Interviewer: The target is YceD, a large ribosomal RNA subunit accumulation protein from Saccharospirillaceae: MSNFELPDRVNPYQLADKLTLLEGVISAKRLKRLDETTAGIDESAQVSLRFDRDESGRRLIFGHVTAIVNLQCQRCLQVYGSKLDGDFTLTLVYNDEMAKALPAHLDALLLLPDALLDVADIVEEELLLSLPMHAMHPDSECRIETQFGTDESKGSPEKAPNPFDVLKVLK

The starting design is a 70-residue minibinder: DAAAYVAAYAYKYFRRRLRQLRAAGGANPGARRRYRELRRLLRMLLRILRFFFYRLRDEENRRRRRLARQ

Folding the sequences together gives this model.
């Protein structure tokens, strides 16, 4: 993967018409929601975006993203590095009728033809989807007896998962 | 705002379901279809949450500017 920082915004319709491959990085500072939803990100995400057309002439974005994020282990509460790896395909549509006409296996990205795509937004969305629900070390690296022997330490189920944890990172 | 709270709760709940479906391997067509549908829903929820995230940040920036004018 190259160290080239990907542009902030691109016209994905033009890139798909030119069959363009963008490879590079998204610096951690551009991934604010991911940074605030985890125990932090210290390294750039590695990104590959291929803008293409299929046999039907639909314009597609094929993405592959990897990143290392810091997560708090839910078993021992220590912070550890976790590798995220995600693949996605988005189909460019510019109105609701096109979105409704897509086959069910295709994922739409609604964007007017002259509008610009924020590259970090689609990368960050995929990385957020790739986060583990329960962050834990492999068992060989994680030792905590209290979580094994005390069920009442997990006795706040009405507020866990608390959606406001996501909103707290908006500050 | 209540809509942002509900969306964040729904996102966390459905992300758990997504991981369960992915971990099951998606061996049959029904499970693969359900996985894709859930991914679409989660992506839409993330876009809604992003909207609220930026709106709240903009409101806080305006508030700080107003206080700095004292």

How does it sit on the target?

Designer: It cannot be placed with any confidence. All structures and binding effects here are computed predictions, not measurements. Each variant is made from, and compared with, the best design so far, called the reference.

Interviewer: What do L46M and L56M do in the binder's second helix?

Designer: The variant scores below the start. Both leucines become more flexible methionines, but no reliable pose emerges, so contacts cannot explain the drop.

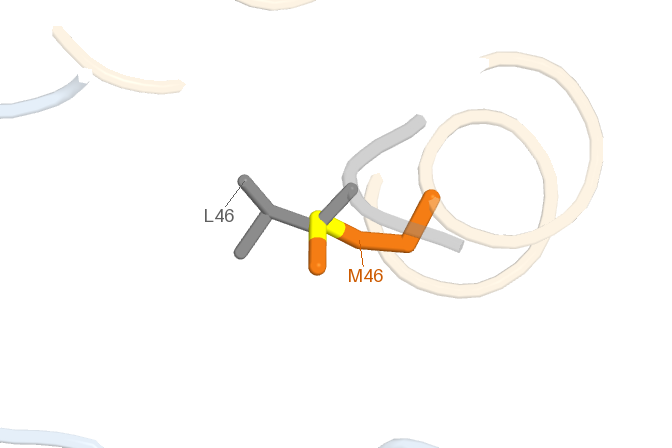
L46M, with the old binder overlaid on the new pose; old side chains are gray, new ones orange and target residues blue, though none is near enough here. Throughout, dashed lines are the polar contacts of just the one model drawn; the text counts only contacts that most of the models share.

Interviewer: And Y5W in the first helix, with R43K in the second?

Designer: That also scores below the start. With a larger aromatic ring and a different positive group, placement remains uncertain.

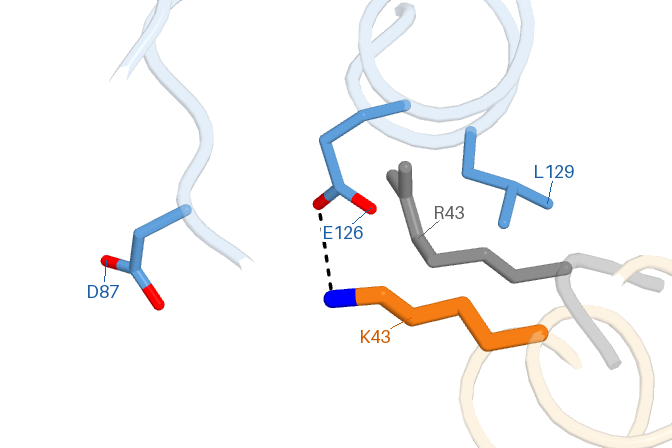
R43K near target Asp87, Glu126 and Leu129, with the old binder overlaid on the new pose.

Interviewer: What about Y9L and Y11V in the first helix?

Designer: The pair scores below the start. Trading these tyrosines for aliphatic side chains leaves the interface undefined.

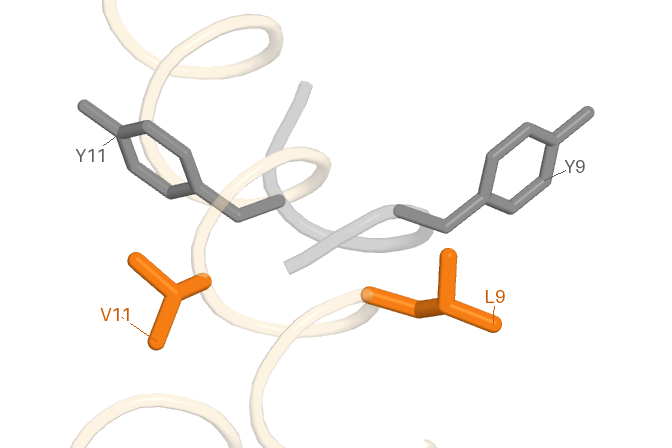
Y11V and Y9L, with the old binder overlaid on the new pose.

Interviewer: And A8G with Y11T?

Designer: It scores below the start, still without a dependable pose. Glycine and threonine may weaken the helix, but that is an inference from general chemistry.

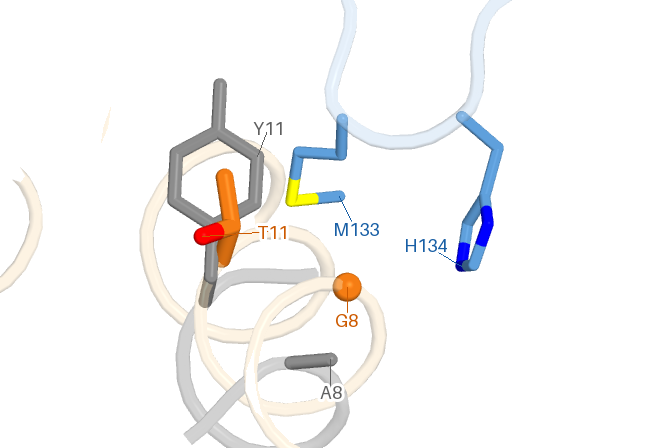
Y11T and A8G with target Met133 and His134, the old binder overlaid on the new pose.

Interviewer: How do R40K and F53E fare in the second helix?

Designer: They score above the start, making this the reference. A credible pose appears: binder Lys40 hydrogen-bonds to the backbone of target Ala104 and Leu106 and rests against Asp107. Binder Glu53 forms a salt bridge with target Arg33, which phenylalanine cannot do, though it sits near the target's similarly charged Glu36. Neither mutation can be credited alone.

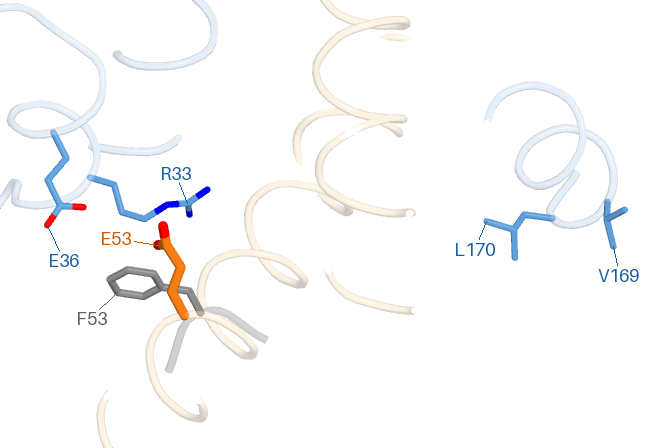
F53E among target Arg33, Glu36, Val169 and Leu170.

Interviewer: What happens with L46W?

Designer: It scores below the reference. Binder Leu46 nestles against target Arg33, Glu125, Leu128 and Leu129. With tryptophan the pose becomes uncertain, suggesting that the ring is too bulky for this site.

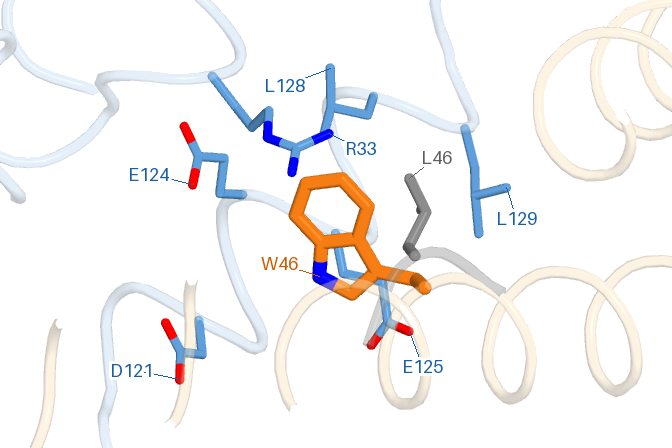
L46W with target Arg33, Glu125, Leu128 and Leu129.

Interviewer: And L46W together with R50W?

Designer: That scores far below the reference, again with no trustworthy pose. Binder Arg50 normally pairs with target Asp121, and losing that salt bridge probably compounds the harm.

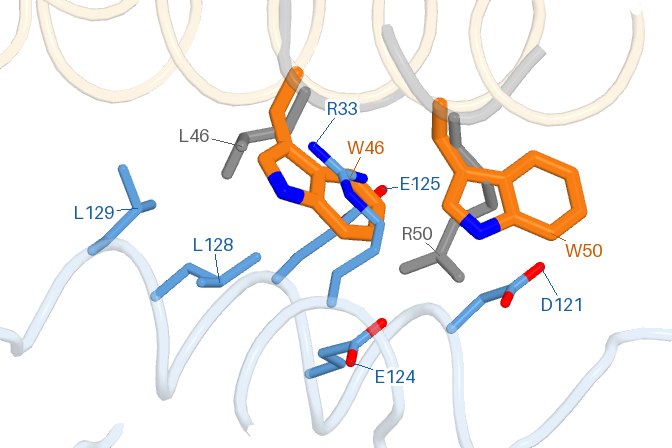
R50W and L46W overlaid on the earlier pose, near target Arg33, Asp121 and Leu128.

Interviewer: What about R19N in the first helix and L56I in the second?

Designer: This variant scores above the reference and replaces it. Binder Asn19 lies against target Met133, as the arginine does, while binder Ile56 makes a backbone hydrogen bond to target Thr37, where leucine has no lasting partner. The pose shifts, and binder Glu53 escapes target Glu36. Reduced repulsion may help, but the mutations' effects cannot be separated.

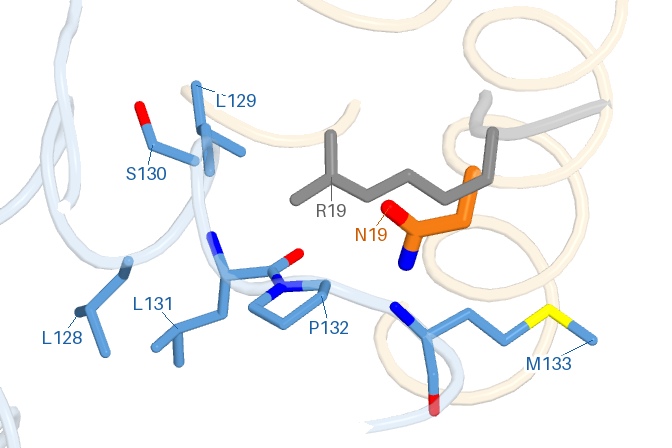
R19N beside the target stretch from Leu128 to Met133.

Interviewer: How about R15Q and R39K, one in each helix?

Designer: Together they score below the reference. Binder Arg15 hydrogen-bonds to the backbone of target Leu128 and Leu131 and leans on Leu129 and Leu131; glutamine meets only Met133. Binder Lys39 keeps the salt bridge to target Glu126 and adds contacts with Asp87 and Leu129. The pose shifts, and binder Asn19 leaves target Met133. The first helix's losses may outweigh the gains.

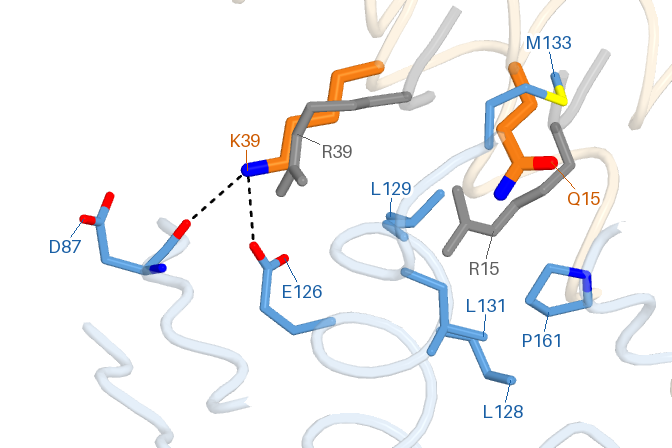
R15Q and R39K with target Asp87, Glu126, Leu129, Leu131 and Met133.

Interviewer: What does L42Q do in the second helix?

Designer: It scores far below the reference. Binder Leu42 presses against target Leu129, and with polar glutamine the binder loses its defined placement. That hydrophobic contact appears to be an anchor.

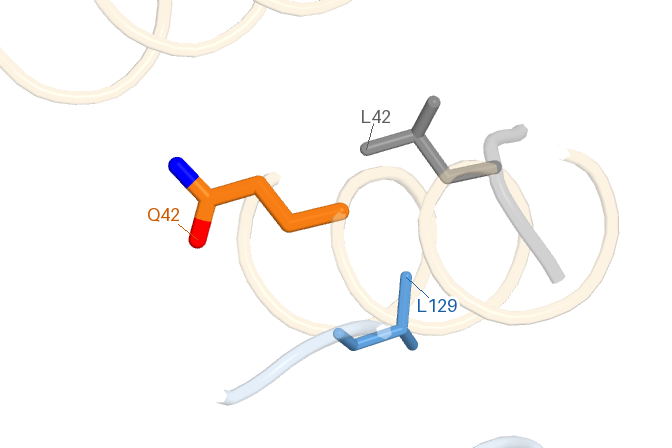
L42Q overlaid on the earlier pose, beside target Leu129.

Interviewer: And R15F?

Designer: That scores above the reference and is carried forward. Binder Phe15 gives up arginine's hydrogen bonds but spreads across target Leu129, Leu131, Met133 and Pro161, while binder Leu46 gains target Phe164. This nonpolar patch seems to suit a ring better than arginine or glutamine.

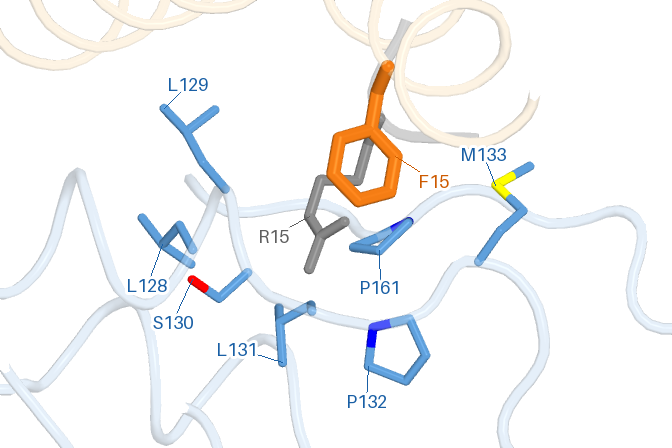
R15F with target Leu129, Leu131, Met133 and Pro161.

Interviewer: What about R22M, farther along that helix?

Designer: The variant scores below the reference. Binder Arg22 donates a hydrogen bond to the backbone of target Leu129. Methionine's side chain cannot, and finds no consistent partner, which probably explains the drop.

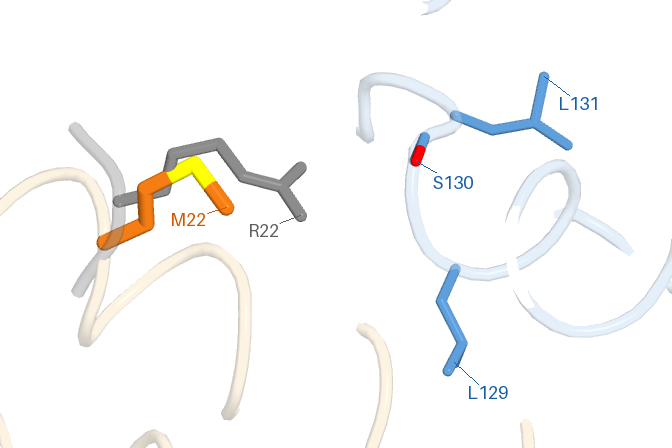
R22M near target Leu129, Ser130 and Leu131.

Interviewer: And R47M in the second helix?

Designer: It scores far below the reference. Binder Arg47 forms a salt bridge with target Glu125 and hydrogen-bonds to the backbone of Ala108; methionine merely grazes Leu109 and Glu125. The pose moves, and binder Phe15 loses target Leu129 and Pro161, so the arginine may help position both helices.

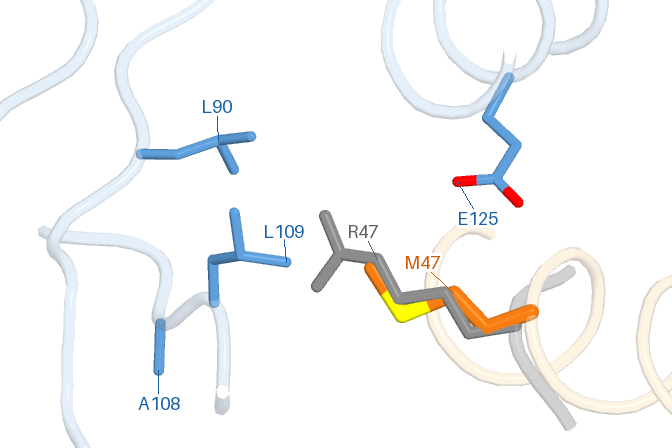
R47M among target Leu90, Ala108, Leu109 and Glu125.

Interviewer: What comes of L18Y and L49Q, one in each helix?

Designer: They score above the reference, and both are kept. Binder Leu18 only brushes target Leu129, whereas tyrosine lies against it and hydrogen-bonds to its backbone. Binder Gln49 loses leucine's contact with target Leu167 but keeps Phe164, reaches Pro163 and hydrogen-bonds to Arg33. Binder Ala7 and Ala8 also settle onto target Phe164, although binder Leu46 leaves it and some other contacts lapse. The new hydrogen bonds plausibly help, but either mutation could be responsible.

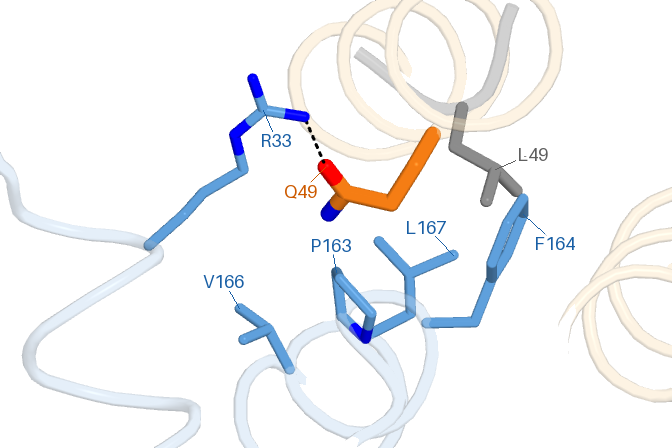
L49Q with target Arg33, Pro163, Phe164 and Leu167.

Interviewer: How does R22N with R47A do?

Designer: The pair scores far below the reference. Binder Asn22 lacks arginine's hydrogen bonds to the backbone of target Leu129 and Leu131, and binder Ala47 forfeits the bond to target Ala108 and the bridge to Glu125. Both positions seem to need a long hydrogen-bond donor, consistent with the methionine variants.

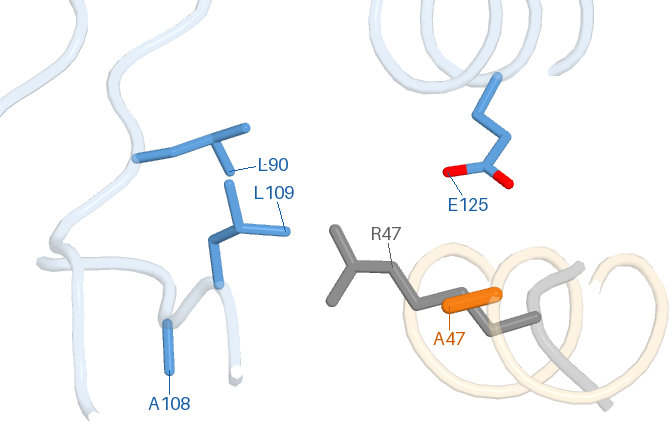
R47A among target Leu90, Ala108, Leu109 and Glu125.

Interviewer: And E60R, later in the second helix?

Designer: It scores about level with the reference and is not kept. Binder Glu60 has no stable target partner. Arginine hydrogen-bonds to the backbone of target Leu170, but binder Arg36 loses target His105. An added bond need not improve the whole.

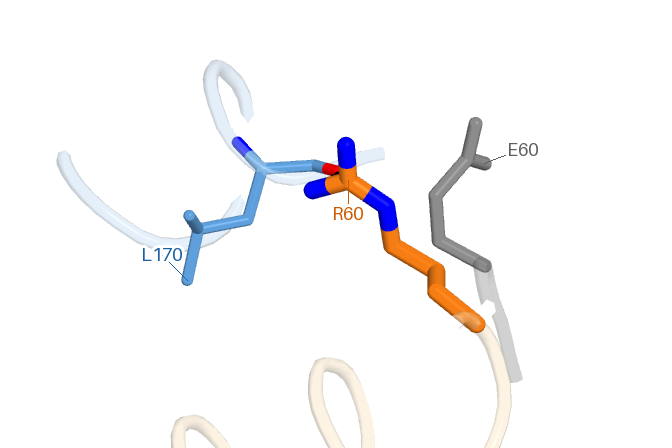
E60R beside target Leu170.

Interviewer: What about N19Y with L46I?

Designer: That scores far below the reference. Binder Tyr19 extends beyond target Met133 to Leu131, Pro132 and Ala160. However, binder Ile46 loses target Glu125 and Pro163 while retaining Leu128 and Leu129, and binder Ala7 and Ala8 come off target Phe164. Isoleucine's branching may fit poorly, or tyrosine may displace the first helix.

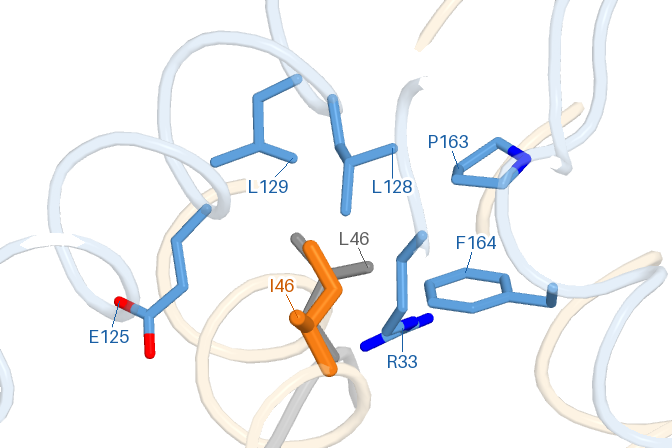
L46I with target Glu125, Leu128, Leu129 and Pro163.

Interviewer: And R39K with A68F, near the binder's end?

Designer: This one scores below the reference. Binder Lys39 preserves arginine's bonds to target Asp87 and Glu126 and adds Leu129, while neither residue at binder position 68 engages the target. Contacts form elsewhere, but binder Phe15 loses target Pro161, and binder Glu53 and Arg57 lose target Leu170. These mixed changes give no clear explanation.

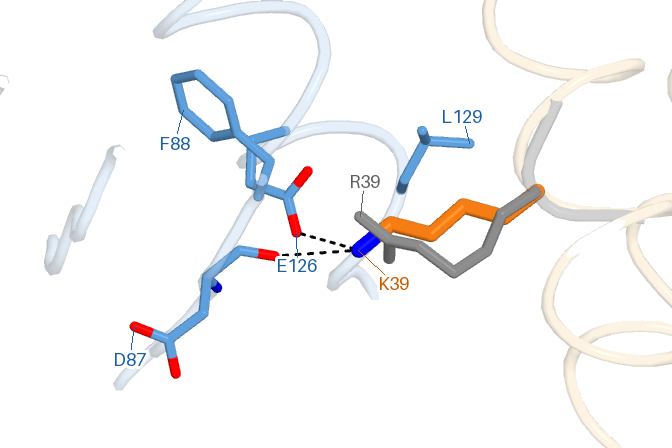
R39K near target Asp87, Phe88, Glu126 and Leu129.

Interviewer: Which design is best overall?

Designer: The one carrying R15F, L18Y, R19N, R40K, L49Q, F53E and L56I. It scores far above the start and has a confidently predicted interface.

Its sequence is: DAAAYVAAYAYKYFFRRYNQLRAAGGANPGARRRYRELRKLLRMLLRIQRFFEYRIRDEENRRRRRLARQ

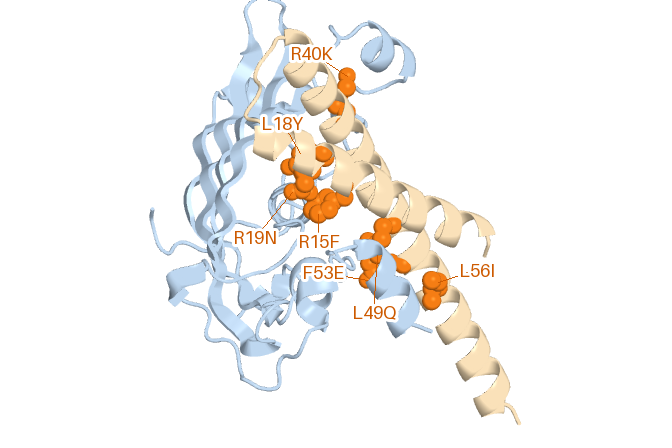
The final complex, with the target pale blue, the binder pale orange and side chains that differ from the start as orange spheres.

Interviewer: What does this target want from a binder?

Designer: The predictions favor well-fitted nonpolar side chains against the target's Leu128 to Met133 stretch and nearby prolines: binder Phe15, Leu42 and Leu46. Around them, they favor long donors, with binder Arg47 reaching target Glu125 and Ala108, and binder Arg22 reaching the target backbone. Binder Arg39, Arg43 and Arg50 complement the acidic surface of target Asp107, Asp121 and Glu126. Hydrogen-bonding Tyr18, Lys40 and Gln49 on the binder, along with Asn19, Glu53 and Ile56, are supported only as members of paired mutations.

In the binder, the predictions argue against tryptophan at 46, a polar residue like glutamine at 42, and giving up arginine at 22 or especially 47. They also caution against local gains that cost contacts with the target's Pro161 to Leu170 segment.